User: The site I'm looking at is a chemical puzzle: an exposed strand edge whose backbone still wants hydrogen bonds, greasy side chains beside it, and a polar rim. How does a small protein satisfy all three? The target is ATP phosphoribosyltransferase from Pseudomonadota, perhaps just one domain of it.
Target sequence: MLARRIQSVQQAQERKYIVFHAPKSALERIAQKLPGAESPTILPLPGSSDKVAVHVVSSERVFWNTLETIQELGASSILVLPIEKMLE
The binder is a 92-residue miniprotein.
Starting binder sequence: SNVFVEAPGISADLAEEVNKDLKNGGKPSPEVKAFLAASHAIMAIAEKAAKENKELVFTEKDVKEILKENGQPPFPEVIDAFKGARVIVQNN

Predicted structure:
């Protein structure tokens, strides 16, 4: 519980690069649950006509339970990379 | 099937380059190709590890091996994006 809360606060302070696989039919519902998701990139997956790979940058806080929620909506193979802050 | 991989981070420049190359539908740069190959291989390994072993952390050596096995150069920014990546498994 406590360790998960500390980790969630750190993740909420950083933009995330998120990669996952999902059925095409689930993409709109998944996008609604990724606040600040910008211009997702969708790639076909070899060997599947119904699933795609999704690459998205989130500009808002992404909590751990948000990732669990999109997994329940059909996202799988979820990879999360924090993005370094850009200097202007 | 509740497996996540949390990597230590990606540079903003590489993340933007990946997005630009993917959106153009064109040929990704060699560094973007290496990033994509590593991400796909890491997720495949992580899914197998979750079924057999729940505690896996990808070392720098592991990421270099993955790039080599996938015919990719060992780009430093790609290695840095994934070294220390952890497989996280949630049981429901």
């Amino acid at each position: 519980m406590l360790a998960r809360r500390i980790q969630s606060v750190q993740q909420a302070q950083e933009r995330k690069y998120i990669v996952f696989h999902a059925p095409k039919s689930a993409l709109e519902r998944i996008a609604q649950k990724l606040p600040g998701a910008e211009s997702p990139t969708i790639l076909p997956l070899p060997g599947s006509s119904d699933k795609v790979a999704v690459h998205v940058v989130s500009s808002e806080r992404v909590f751990w339970n948000t990732l669990e929620t999109i997994q329940e909506l059909g996202a799988s193979s979820i990879l999360v990379l924090p993005i370094e802050k850009m200097l202007e | 099937s509740n497996v996540f991989v949390e990597a230590p981070g990606i540079s903003a420049d590489l993340a933007e380059e990946v997005n630009k190359d993917l959106k153009n539908g064109g040929k990704p740069s060699p560094e973007v190709k290496a990033f994509l190959a590593a991400s796909h291989a890491i997720m495949a390994i992580a899914e197998k590890a979750a079924k057999e072993n729940k505690e896996l952390v990808f070392t720098e050596k592991d990421v270099k091996e993955i790039l080599k096995e996938n015919g990719q150069p060992p780009f430093p920014e790609v290695i840095d994006a994934f070294k220390g990546a952890r497989v996280i498994v949630q049981n429901n």

Advisor: By dividing the work. The binder's first strand and the loop after it run along the target's edge: V5 makes backbone hydrogen bonds with target I78 and V80, A7 with V80, and I10 with P82 and E84. Binder F4 covers target W64, L67, Q71 and I78. Helix 1 places L22 against target T41, L43 and H55, while the K23 side chain hydrogen-bonds to the backbone of S39. Helix 2 brings M43 onto target S77, I78 and L79, and E47 hydrogen-bonds to S77. F82, in helix 4, rests on target L79 and L81. All of this, effects included, comes from computer-predicted structures scored at the binding interface, not from measurements.

User: Take V5F/I10L/M43W/F82I, which changes the strand, the loop and both helices.

Advisor: This variant is predicted to be strongly damaging, so the parent sequence stays. The model no longer places the binder reliably, so no new contacts can be read. All four positions touch the target's greasy strand, and the changes in side-chain size may upset a close fit. Which mutation matters most can't be told.

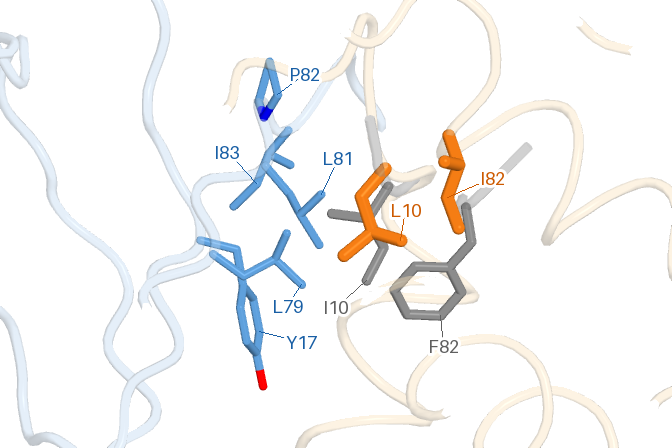
Close-up of I10L and F82I near target Y17, L79, L81, P82 and I83, with old side chains gray, new ones orange and the target blue. In every panel, a dashed line is a polar contact in that particular model; some don't hold up in repeat predictions, and the text doesn't count them.

User: And F4L/A7I/M43F/I88T?

Advisor: Predicted binding is greatly reduced, and the parent sequence is kept. F4, A7 and M43 all touch the target beforehand; I88, in the C-terminal loop, has no steady contact. Again the predicted pose is unreliable. A7 sits close to target L81, so a bulky isoleucine there may be one difficulty, but the four mutations aren't separated.

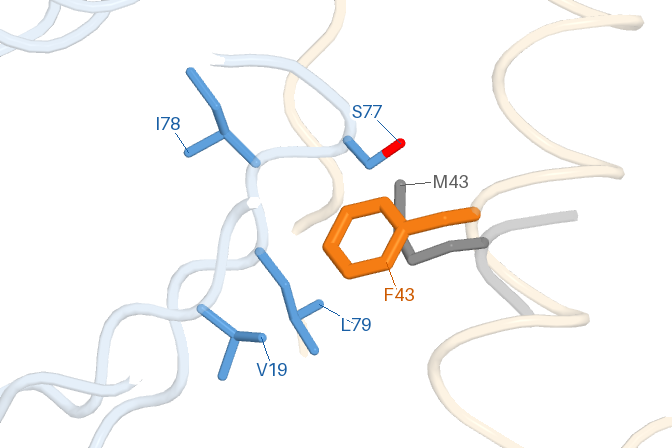
Close-up of M43F beside target V19, S77, I78 and L79.

User: What does N2R/V18I/K33L/N53G do? N2 is near the start of the chain, V18 in helix 1, and the other two face away from the target.

Advisor: Predicted binding is essentially unchanged, so nothing is carried forward. R2 gains a salt bridge with target E72 and lies against Q71, where N2 made only slight contact. I18 keeps V18's contact with target Y17. Perhaps the new charge pair is too exposed to add much.

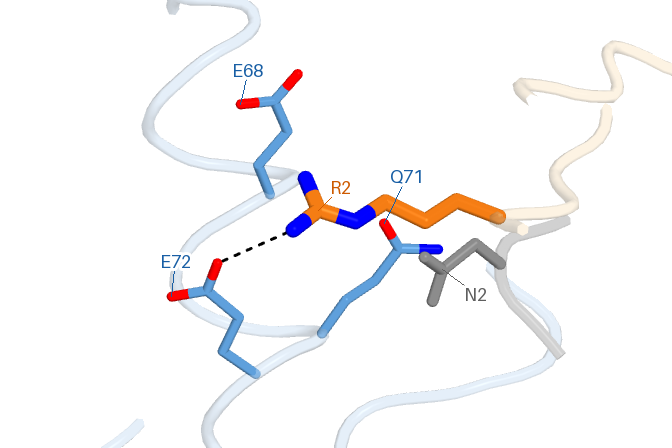
Close-up of N2R with target E68, Q71 and E72.

User: Now F4H/G9M, on the strand and in the loop that follows.

Advisor: This pair is predicted to be tolerated, with no real gain, and the parent sequence remains. H4 keeps target L67 and I78 but gives up W64 and Q71. M9 reaches E84, where G9 only grazed L81 and P82. The loss and the gain may offset each other, though the pair can't prove it.

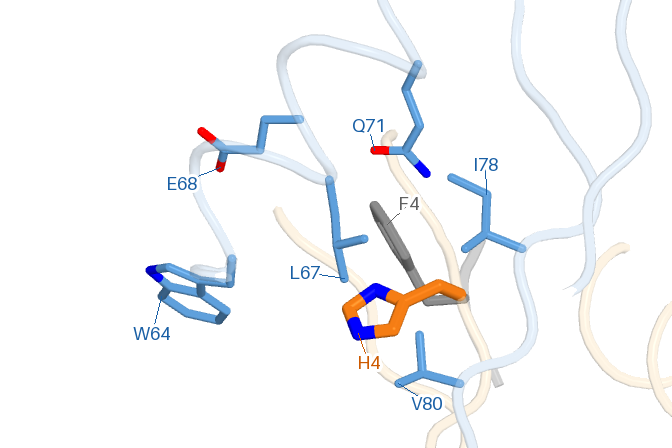
Close-up of F4H among target W64, L67, E68, Q71, I78 and V80.

User: Suppose the same strand position takes a charge: F4E/I10K/A15G/A81S.

Advisor: The predicted effect is strongly negative, and the parent sequence stands. No dependable pose remains. F4 and I10 both cover nonpolar target side chains, including L67, L81 and I83, so burying charge there is a likely cost. A15G and A81S also change contact positions, so the blame is shared.

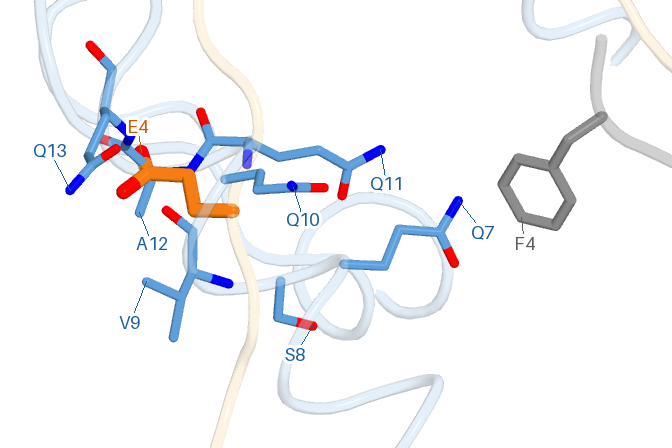
Close-up of F4E, with the variant laid onto the earlier design's pose, near target residues Q7 to Q13.

User: Next, L22M/P73K. L22 is on helix 1; P73 is in a loop away from the target.

Advisor: This variant is predicted to strengthen binding, and both mutations enter the parent sequence. M22 stays on target T41 and L43 but loses H55, while K73 touches nothing. The contacts don't explain the gain.

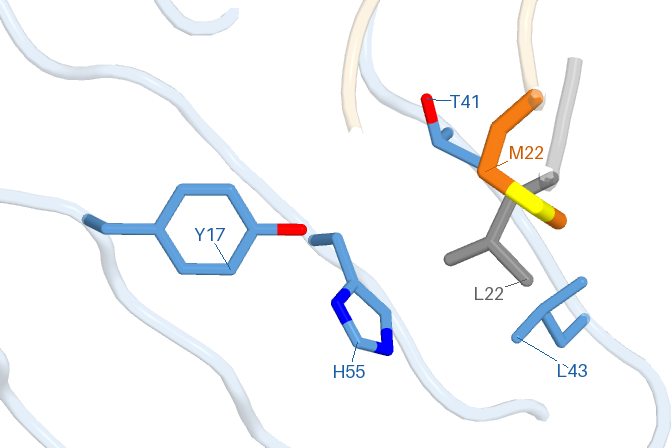
Close-up of L22M with target Y17, T41, L43 and H55.

User: With M22 and K73 in place, what about L36S/S39N/M43F/A81G?

Advisor: Predicted binding falls sharply, so the parent sequence is unchanged. The pose is lost again. M43 is the main contact of the four, seated on target S77, I78 and L79; the others touch only lightly. L36S also swaps a greasy side chain for a polar one near target L43 and H55, a plausible cost, but not one isolated here.

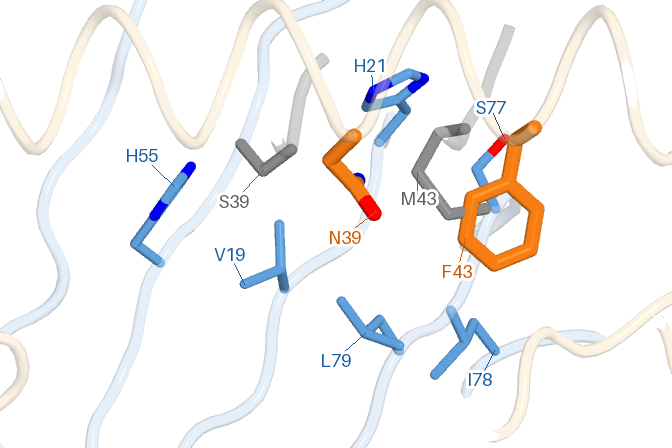
Close-up of M43F and S39N near target V19, H21, H55, S77, I78 and L79.

User: Try M22L/K23E/E47A/V78P.

Advisor: It is predicted to be severely damaging and is not adopted. K23 and E47 each hold a hydrogen bond, to target S39's backbone and to S77 respectively. Glutamate reverses the charge at 23, and alanine can't make the side-chain bond at 47. Those losses are reasonable suspects, but with no trustworthy pose and a proline put into helix 4, the cause stays open.

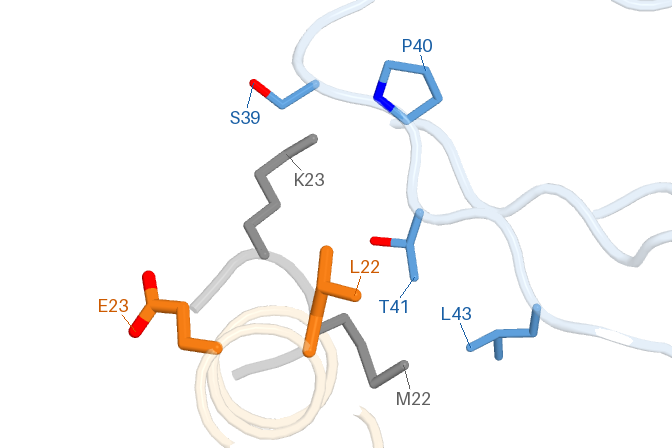
Close-up of M22L and K23E with target S39, P40, T41 and L43.

User: And P28K/Q90E, both in loops?

Advisor: Predicted binding is reduced, and the parent sequence holds. Q90 lies against target W64; E90 leaves it for a slight touch on Q71. K28, like P28, makes no steady contact. The lost tryptophan contact is the visible clue, though K28 isn't ruled out.

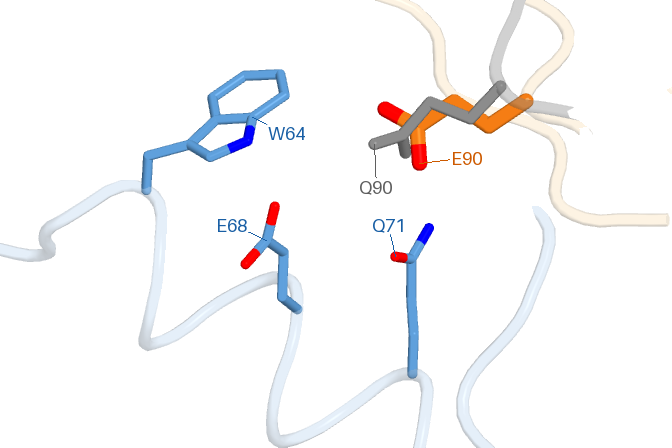
Close-up of Q90E with target W64, E68 and Q71.

User: Then F4I/G9S/M43L/K83A, spanning the strand, a loop, helix 2 and another loop.

Advisor: The combination is predicted to be advantageous, and all four mutations join the parent sequence. I4 keeps target W64 and L67 and trades I78 and V80 for Q71. L43 of the binder holds S77 and L79 and exchanges I78 for H21. S9 touches as lightly as G9 did, A83 makes no contact, and Q90 gains a hydrogen bond to Q71. Smaller nonpolar side chains evidently can serve at 4 and 43, but no single mutation earns the credit.

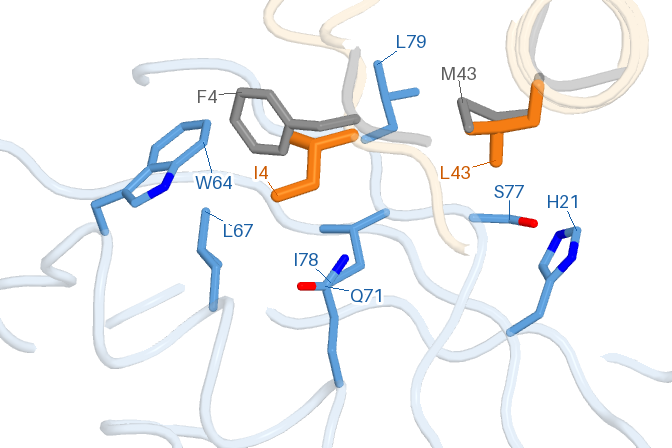
Close-up of F4I and M43L with target H21, W64, L67, Q71, S77, I78 and L79.

User: From there, N2Y/I10W/M22H/I88V?

Advisor: Predicted binding is badly weakened, and the parent sequence stays. The model loses confidence in the pose. I10 fits against target L81 and I83 while its backbone bonds to P82 and E84, so a large tryptophan may not suit. M22H also puts a more polar side chain by T41 and L43. Neither effect is isolated.

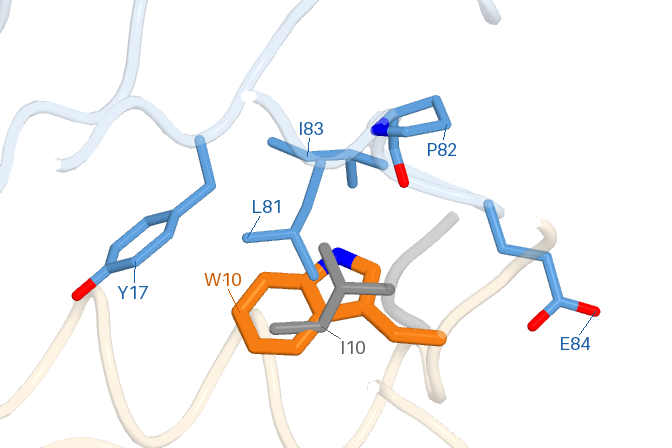
Close-up of I10W near target Y17, L81, P82, I83 and E84.

User: What of E6M/P8Y/H40V/E47D? The last keeps its charge.

Advisor: It is predicted to be heavily damaging, and none of it is kept. D47 loses the hydrogen bond to target S77, perhaps because its side chain is shorter. M6 swaps W64 for V80, Y8 still only skims P82, and V40 gives up light contact with A53 and H55. Binder L36 also leaves target L43, and binder L43 leaves target H21.

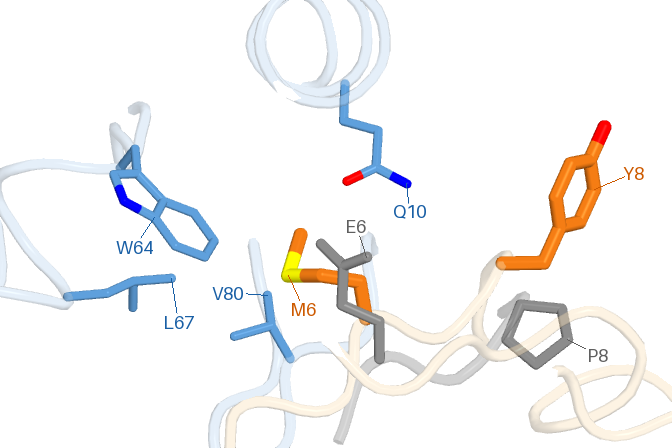
Close-up of E6M and P8Y with target Q10, W64, L67 and V80.

User: N19D/K20R/M22L/F75D returns leucine to position 22. How does it fare?

Advisor: Its predicted effect is positive, and all four mutations enter the parent sequence. L22 keeps target T41 and L43 and regains H55. D19 settles against V57, which N19 only brushed, and H40 gains P46. R20 and D75 make no steady contact. The added contacts fit the gain without assigning it to one mutation. M22L was also in the failed K23E variant, so leucine itself is an unlikely culprit there.

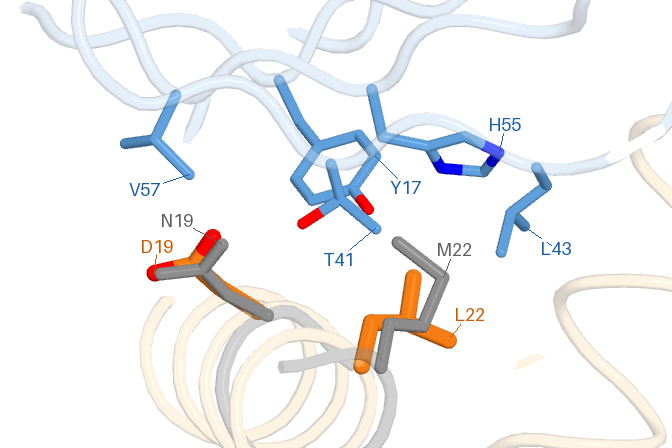
Close-up of M22L and N19D with target Y17, T41, L43, H55 and V57.

User: Now larger nonpolar side chains: V3L/V5L/A15V/D19F.

Advisor: The variant is predicted to weaken binding, so the parent sequence remains. L3 and L5 keep their backbone hydrogen bonds but lose side-chain contact with target S77 and L79. V15 and F19 both gain Y17, and F19 also reaches V56; elsewhere, I4 loses Q71, V18 loses Y17 and L22 loses H55. More greasy surface evidently doesn't make up for a disturbed fit.

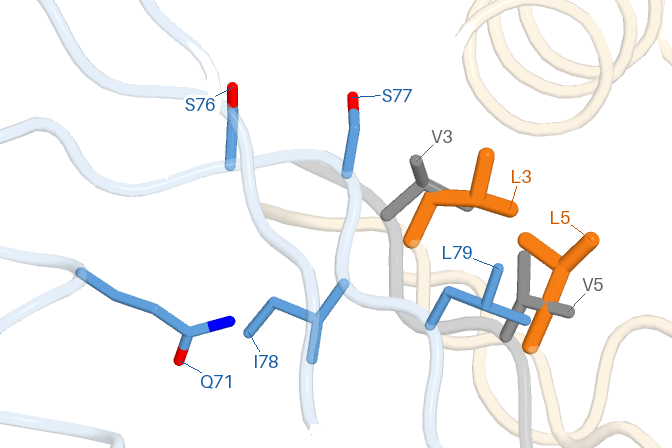
Close-up of V5L and V3L with target Q71, S76, S77, I78 and L79.

User: And A7G/A12G/L22N/K23Y?

Advisor: Predicted binding drops steeply, and the parent sequence is retained. N22 keeps T41 but loses target L43 and H55, as might be expected of a polar side chain in a greasy spot. G7 keeps its backbone bond to V80 but loses L81. Y23 still hydrogen-bonds to S39, so that bond alone doesn't rescue the variant. G12 contacts the target much as A12 did.

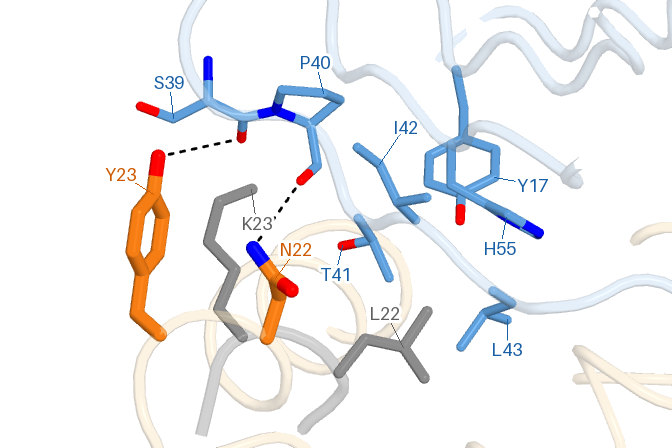
Close-up of L22N and K23Y with target Y17, S39, P40, T41, I42, L43 and H55.

User: Consider V5I/S9G/D19L/S39A.

Advisor: This one is predicted to be damaging, and the parent sequence stands. I5 preserves every contact of V5. G9 loses S9's hydrogen bond to target E84, since glycine has no side chain to offer. L19 adds Y17 to V57, yet K23's bond to S39 and H40's contact with P46 disappear. The lost polar contacts are the likelier reason, though the mutations remain unseparated.

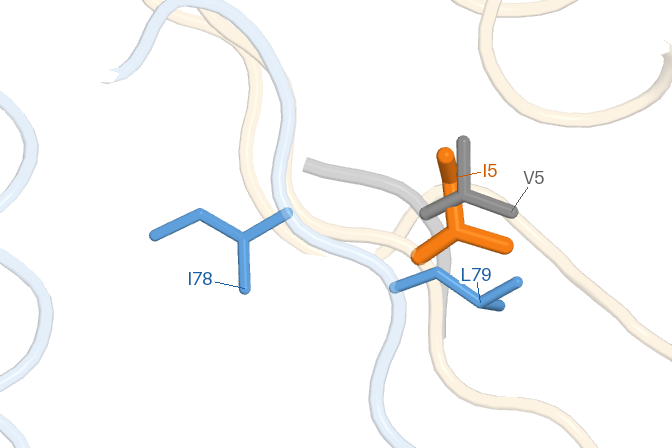
Close-up of V5I with target I78 and L79.

User: So which sequence is best overall, and what does it teach?

Advisor: The best is the parent sequence set by N19D/K20R/M22L/F75D. Relative to the start it carries F4I, G9S, N19D, K20R, M43L, P73K, F75D and K83A, with L22 restored, and its predicted binding is much stronger.
Final binder sequence: SNVIVEAPSISADLAEEVDRDLKNGGKPSPEVKAFLAASHAILAIAEKAAKENKELVFTEKDVKEILKENGQKPDPEVIDAFAGARVIVQNN

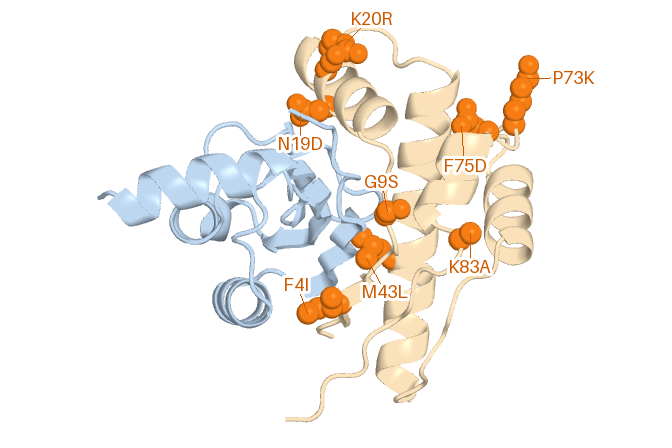
The whole final complex, with the target pale blue, the binder pale orange and side chains that differ from the start shown as orange spheres.

User: What, then, does this target want from a binder?

Advisor: The predictions favor a strand that pairs with the target's edge through V3, V5, A7 and I10. Valine at 5, alanine at 7 and isoleucine at 10 are the safest choices: every variant that replaces one of them loses predicted binding, though always in company. Position 4 wants a nonpolar side chain for target W64 and L67. Isoleucine appears in the best design, histidine is tolerated, and glutamate and leucine occur only in failed groups.

On helix 1, position 22 wants leucine or methionine against target T41 and L43, not asparagine or histidine. Keep K23 for S39, and D19 beside V57. On helix 2, leucine or methionine suits position 43, while phenylalanine and tryptophan appear only in failures. Keep E47 for S77, as both alanine and aspartate accompany large losses. Around the rim, S9 can bond to E84 and Q90 to Q71.

Above all, avoid charge in the greasy contacts, and don't assume that extra bulk or one new salt bridge will help. Most of these mutations were tested in groups, so treat each preference as a strong hint rather than a proven rule.